# Tuning a nanobody against Shewanella TonB

The target, the energy transducer TonB from Shewanella: MLKQPAMKISASELSRYWLPVSDSYQFEIDESLPAKGYVEARYLIDSEGRVHKVTFTSMTDPQWGEVVREMLAQYQYTPSAYNTKLIPVWVSNEFTLTK

The starting binder, a 125-residue nanobody: QVQLQESGGGLVQAGGSLRLSCAASGGTYNINVMGWFRQAPGKEREFVAASELFLGSTYYADSVRGRFTISRDNAKNTVYLEMNSLKPEDTAVYYCAATRTISLRGDRREDYDFWGQGTQVTVSS

Here is the predicted structure of the unmutated complex.
């Protein structure tokens, strides 16, 4: 069975292929969460724009890592105008966060 | 370096409407919050509205809630501010602001890294 291989990309390349859906995602923020966070993650966006296989390569606090995981689990991407082939991507991305 | 360019300012009568636009260019990856602040003569720059991309949240200052609507076109890296029911008190220079930080609050000026040069909005009686 042939699969379309995922392209490895950086965060700066992501919008050439996939655009985030502007939607109100819901999750609860614990008051114990540090005021600032930084998370580096690698994940797959499949041909339907769904996020999979989130792996953290750095995080300032596990609670911020869990916030990012919960956000990404709800996330949906749409293909850009230039991604007519619906190319799946592995993206390495960073998240700087403030409460 | 990210550059923000405002447009759409001008002179309008009280009760009127105006639409501001702000386009981001130059290294726009991970711009997560785009928003608007304003500064009237002799006053501090104050928060107006913000659109947070990662969570899909919008935020409004109480003084504009119900009258102003922020929206965003992610494909164009552009944010819009539709201003309705304008009052003389809305007269100010309006500044576009942006950050790569995922902010669970959109209203803190110090969280924004990139700023436009501003566009004048004048609301006459």
């Amino acid at each position: 069975m042939l699969k379309q291989p995922a392209m490895k990309i950086s965060a700066s390349e992501l919008s050439r292929y996939w655009l985030p859906v502007s939607d109100s995602y819901q999750f609860e923020i614990d008051e114990s969460l540090p005021a600032k966070g930084y998370v580096e993650a690698r994940y797959l966006i499949d041909s339907e724009g769904r996020v999979h296989k989130v792996t953290f390569t750095s995080m300032t606090d596990p609670q911020w890592g869990e916030v990012v995981r919960e956000m990404l689990a709800q996330y949906q991407y749409t293909p850009s105008a230039y991604n007519t082939k619906l190319i799946p991507v592995w993206v390495s991305n960073e998240f700087t966060l403030t409460k | 370096q990210v550059q923000l360019q405002e447009s759409g300012g001008g002179l309008v009568q009280a009760g009127g409407s105006l639409r501001l636009s702000c386009a981001a260019s130059g290294g726009t990856y991970n711009i997560n919050v785009m928003g608007w602040f304003r500064q009237a003569p002799g006053k501090e720059r104050e928060f107006v509205a913000a659109s947070e991309l990662f969570l899909g949240s919008t935020y409004y200052a109480d003084s504009v809630r119900g009258r102003f609507t922020i929206s965003r076109d992610n494909a164009k890296n552009t944010v819009y501010l539709e201003m309705n029911s304008l009052k003389p008190e809305d007269t100010a220079v309006y500044y576009c602001a942006a950050t790569r930080t995922i902010s669970l609050r959109g209203d803190r000026r110090e969280d924004y890294d990139f700023w436009g040069q501003g566009t004048q909005v004048t609301v006459s009686s």

The site combines a target strand (N93 to T98), helical residues including V67, V68 and M71, and a loop running from about L19 to I29. The nanobody's CDR3 pairs with the strand, its CDR2 lies between helix and loop, and its CDR1 reaches the target's A11, S12, N93 and E94. Numbering runs sequentially along each chain and follows no antibody scheme.

Every structure and effect here is a prediction, with no binding measurements behind it. Each variant is built on and compared with the best design so far, called the template. Substitutions are always in the binder.

1. T101→L replaces a CDR3 threonine that rests against the target's T96, L97 and T98. Predicted affinity falls, and the model no longer places the binder reliably. Leucine is longer and lacks a hydroxyl, so it may fit poorly beside this partly polar strand.

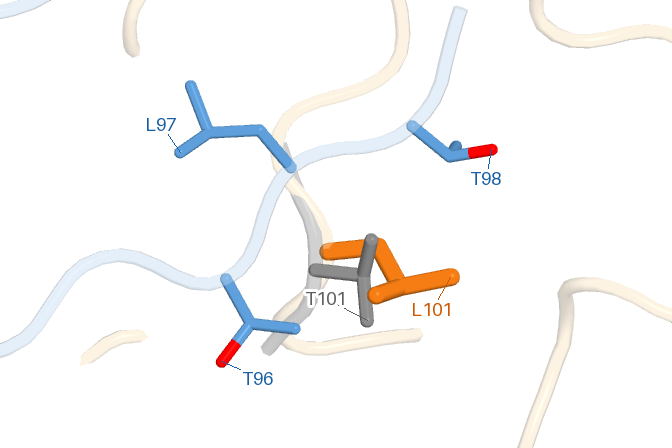
T101→L beside the target's T96, L97 and T98, with the old side chain in gray, the new one in orange and target residues in blue. Dashes in these pictures mark polar contacts in a single prediction; a bond that most other predictions lack is treated as absent in the text.

2. D111→R reverses the charge of a CDR3 residue that only grazes the target's T98. The variant comes out behind in the prediction, with an uncertain binding mode. So faint an original contact does little to explain the loss.

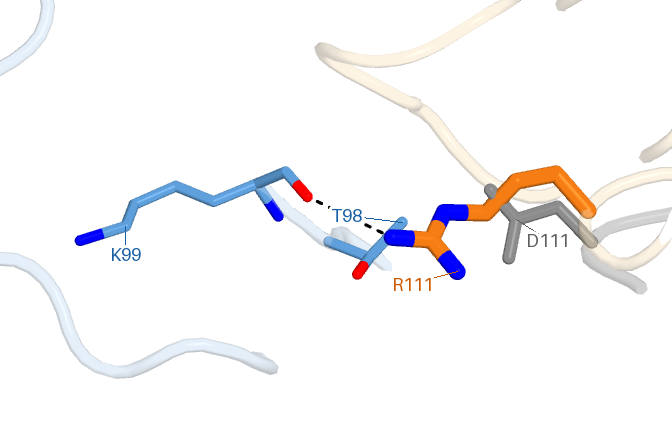
D111→R with the target's T98 and K99.

3. Y29→V and F54→L shrink two aromatic residues. The binder's Y29 lies against the target's A11 and S12, while F54 sits among its M71, L72, Y75 and F95. The result is a predicted loss, with no dependable structure. Smaller side chains probably cover these surfaces less well, though either substitution could be responsible.

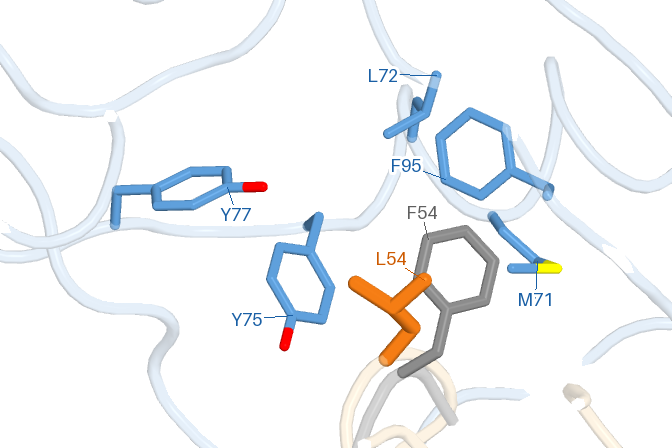
F54→L amid the target's M71, L72, Y75, Y77 and F95.

4. N30→S comes with R100→L. N30 hydrogen-bonds to the target's N93 and the backbone of E94, whereas R100 just brushes its T96. Predicted affinity falls sharply, and the docking becomes unclear. Serine may be too short to make the asparagine's bonds, but the lost arginine could matter too.

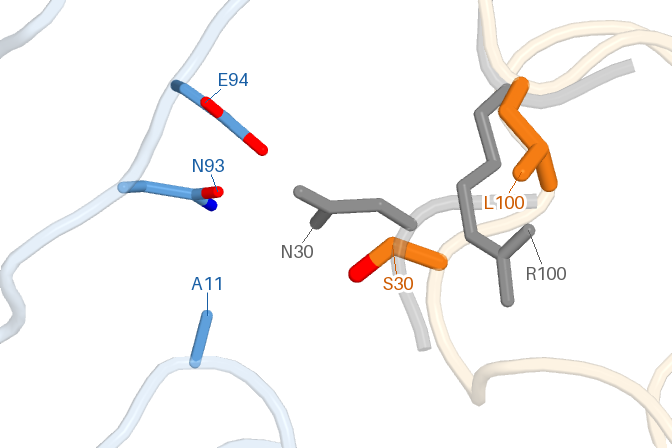
N30→S and R100→L with the target's A11, N93 and E94.

5. R108→Q and D111→S remove two CDR3 charges. R108 hydrogen-bonds to the target's T98 and the backbone of K99, and D111 lightly touches T98. The pair is expected to reduce affinity greatly and leaves the binder's position in doubt. Losing the arginine's bonds is a plausible cause, although this variant cannot separate the two changes.

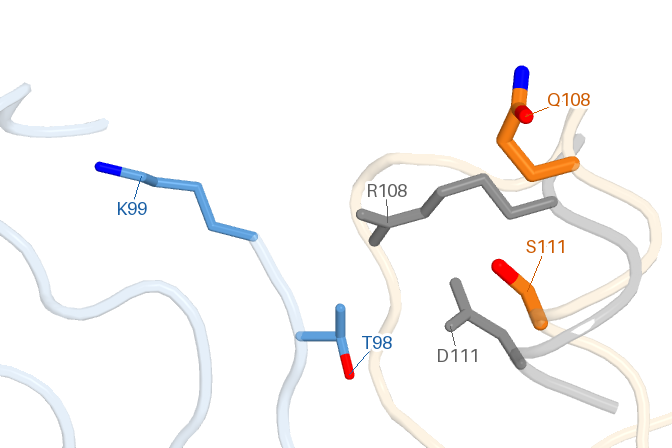
R108→Q and D111→S near the target's T98 and K99.

6. F54→M and R108→S alter the ring lodged among the target's M71, L72, Y75 and F95 and the arginine bonded to its T98 and K99. This variant comes out far behind in the prediction, without a trustworthy complex. Flexible methionine may fill the pocket less snugly, and serine lacks arginine's reach; their shares of the loss are unknown.

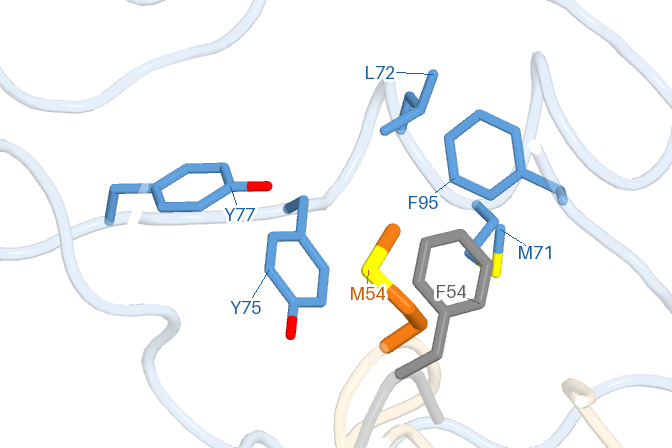
F54→M with the target's M71, L72, Y75, Y77 and F95.

7. L53→E puts an acid in CDR2, where leucine leans on the target's P20 and bonds through its backbone to Y75. Predicted affinity is about unchanged, so the starting design remains the template. Glutamate keeps both interactions and adds a hydrogen bond to the target's S22. That bond may simply offset the cost of taking a charge partly out of water.

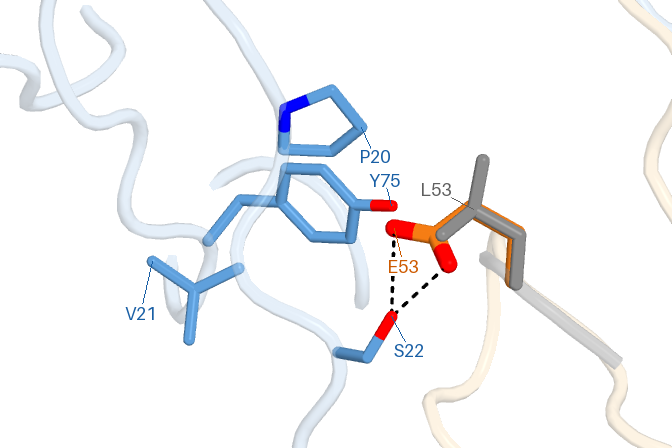
L53→E beside the target's P20, V21, S22 and Y75.

8. L55→W is combined with D111→R. L55 touches the target's F27 and M71 and makes a main-chain hydrogen bond with Y25, while D111 skims T98. The pair gives a large predicted gain and becomes the template. W55 contacts the target's F27, I29, V67 and M71, without the Y25 bond, and R111 meets T98 and bonds to the backbone of K99. F54 adds contacts with the target's V67 and L97 and a backbone bond to Y75, while T101 loses its strand contacts. Since D111→R alone was unfavorable, the likelier driver is tryptophan, whose broad ring spans the hydrophobic surface between loop and helix.

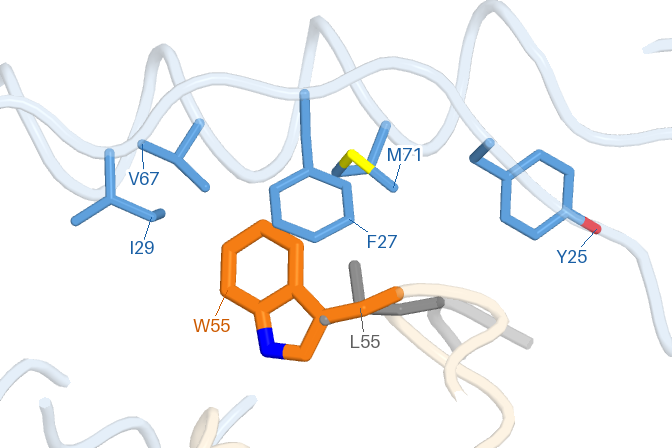
L55→W with the target's Y25, F27, I29, V67 and M71.

9. G56→A adds a methyl group where CDR2 passes the target's D23, S24 and Y25 with only faint contact. Predicted affinity falls steeply. Alanine presses against D23 and Y25, and T101 regains the target's T96, but other contacts disappear: L53 with the target's S22, F54 with V67, and framework N74 with P20. Even a methyl may displace the loop, or the turn may need backbone angles that favor glycine.

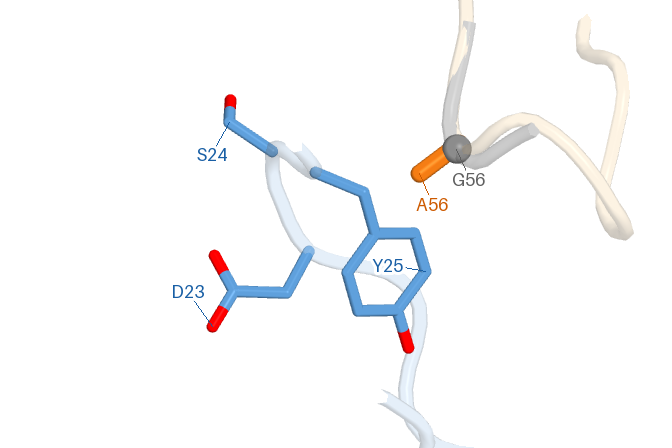
G56→A next to the target's D23, S24 and Y25.

10. W55→L and G56→V restore leucine where tryptophan covers the target's F27, I29, V67 and M71, and put a branched residue at the glycine beside D23 to Y25. The predicted loss is large, and no clear binding mode emerges. Both changes probably contribute, given the preceding two variants: leucine covers less surface, and valine is bulkier than alanine.

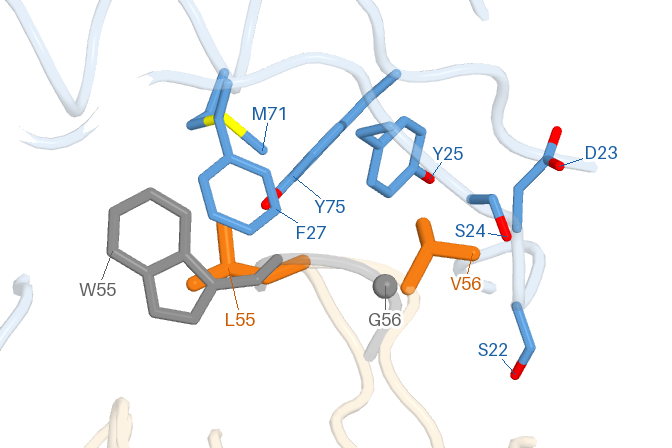
W55→L and G56→V, overlaid on the earlier design's pose, with the target's S22 to Y25, F27, M71 and Y75.

11. S57→T enlarges a CDR2 residue in glancing contact with the target's F27. Predicted affinity rises, and this variant becomes the template. Threonine touches F27 just as lightly, so the contacts do not explain the gain. Its branched side chain might steady the loop.

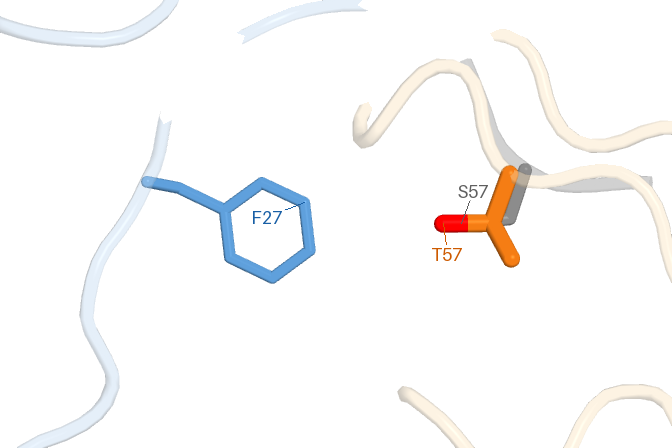
S57→T near the target's F27.

12. F54→S removes the ring now surrounded by the target's V67, V68, M71, F95 and L97, at a residue whose backbone bonds to Y75. It is expected to reduce affinity severely, and the complex cannot be modelled with confidence. Small, polar serine would leave this greasy pocket largely empty. Because it comes alone, this substitution is the clearest evidence for the importance of F54.

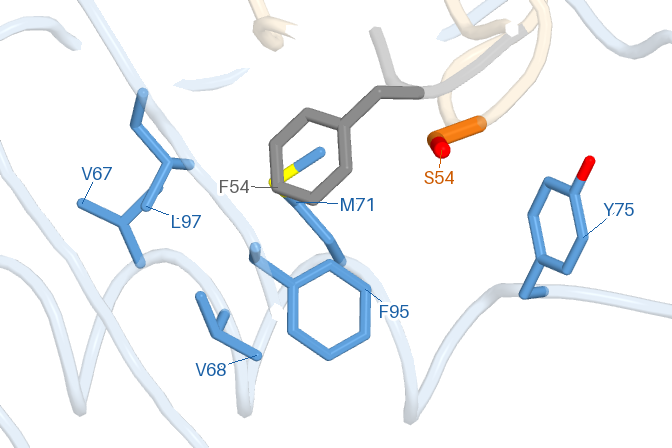
F54→S among the target's V67, V68, M71, Y75, F95 and L97.

13. S103→G strips the side chain from a CDR3 residue lying against the target's T98. The variant lands well behind in the prediction. Glycine hardly reaches T98, F54 loses the target's V67 and L97, and L104 loses its F27. New backbone bonds from W55 and G56 to the target's Y25 and S24, and a T101 contact with T98, evidently do not compensate. A more flexible CDR3 may let the binder shift off its hydrophobic footing.

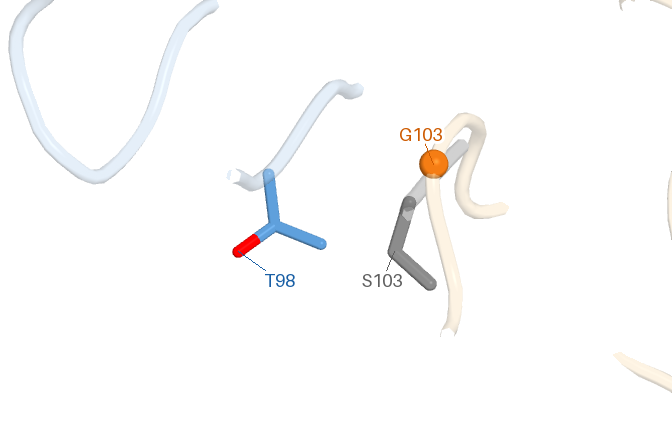
S103→G beside the target's T98.

14. V33→T changes a CDR1 residue with no lasting target contact, and R111→I replaces the arginine that touches the target's T98 and bonds to the backbone of K99. Together they are expected to enhance affinity, and both enter the template. Neither new residue steadily touches the target. However, W55 now reaches the target's W64 and L104 its K99, while S103 loses T98. The benefit may be indirect, through loop positioning, and cannot be assigned to either substitution.

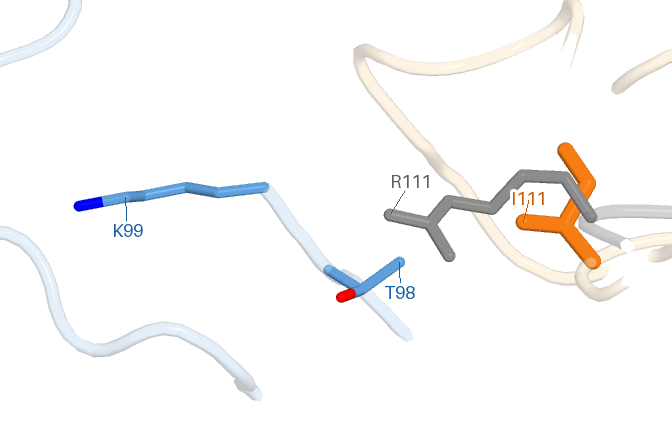
R111→I with the target's T98 and K99.

15. Y29→F drops the hydroxyl from the ring against the target's A11 and S12. I102→T adds one to a residue that contacts the target's F95 and L97 and pairs its backbone with T96 and T98. Predicted affinity falls a long way. F29 keeps only S12, and N30 loses its bond to the target's E94. T102 retains the pairing and L97, and gains hydrogen bonds to T96 and T98, but gives up F95. The added bonds may be a poor trade for hydrophobic contact, though the CDR1 losses could matter as much.

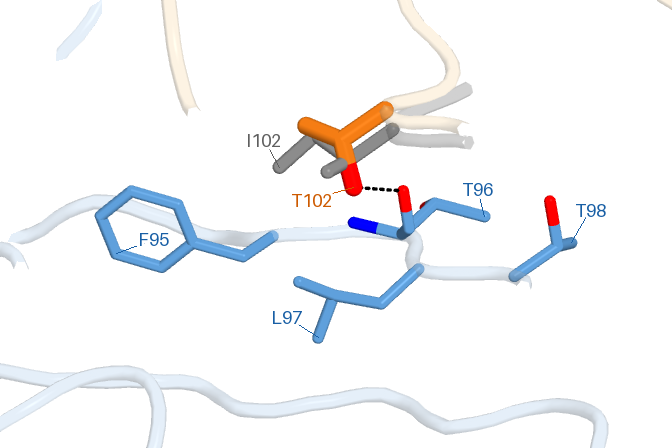
I102→T along the target's F95, T96, L97 and T98.

16. Y29→R replaces the tyrosine at the target's A11 and S12, and L104→I reshapes the leucine nestled against the target's F27, I29 and K99. The outcome is a large predicted loss, with the binder's placement unresolved. Arginine may suit that small patch poorly, or isoleucine's branch near the backbone may spoil the fit; the two are not separated.

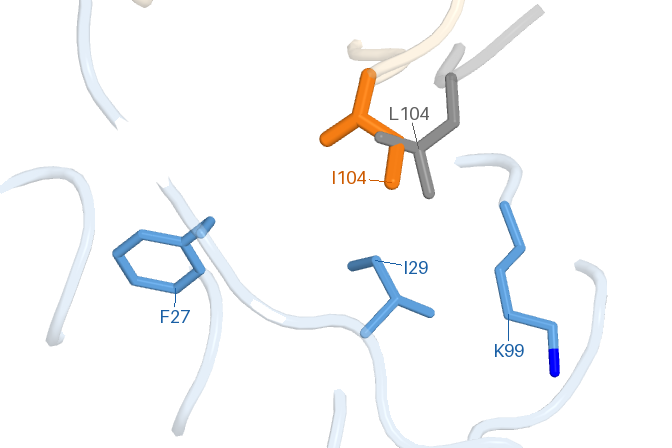
L104→I with the target's F27, I29 and K99.

The best design overall is variant 14: QVQLQESGGGLVQAGGSLRLSCAASGGTYNINTMGWFRQAPGKEREFVAASELFWGTTYYADSVRGRFTISRDNAKNTVYLEMNSLKPEDTAVYYCAATRTISLRGDRREIYDFWGQGTQVTVSS

It carries V33→T, L55→W, S57→T and D111→I. It comes out far ahead of the start in the prediction, with a confidently modelled interface.

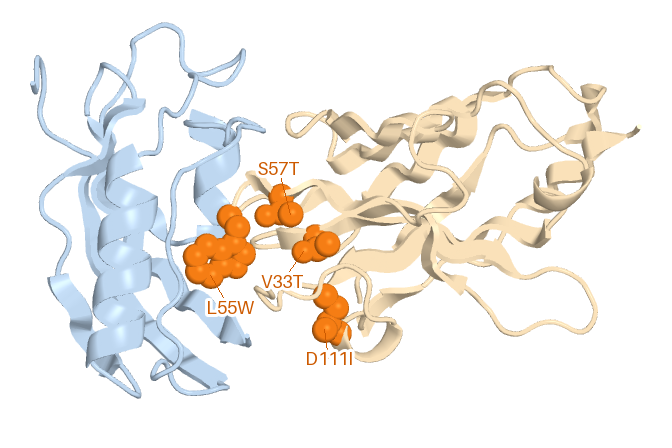
The final complex, with the target in pale blue, the binder in pale orange and side chains that differ from the start as orange spheres.

For this target, the predictions favor large aromatic side chains in CDR2: F54 in the pocket formed by the target's V67, V68, M71, F95 and L97, and W55 across its F27, I29, W64, V67 and M71. They favor glycine at binder position 56 and threonine over serine at 57, while 53 accepts leucine or glutamate.

In CDR3, the favored arrangement keeps hydrophobic I102 paired with the target's strand, serine at 103, and L104 against the target's F27, I29 and K99. Position 111 needs no direct contact. At the edges, the binder's Y29 covers the target's A11 and S12, N30 bonds to N93 and E94, and N74 bonds to P20 and S22. Support for Y29, N30, I102 and L104 comes from paired substitutions and is less certain, as is the case for keeping R108, which is not among the final contacts.

The predictions argue against shrinking F54, adding bulk at 56, or putting leucine at 101 or glycine at 103. Extra hydrogen bonds bring no predicted gain here when hydrophobic contact is lost along the way.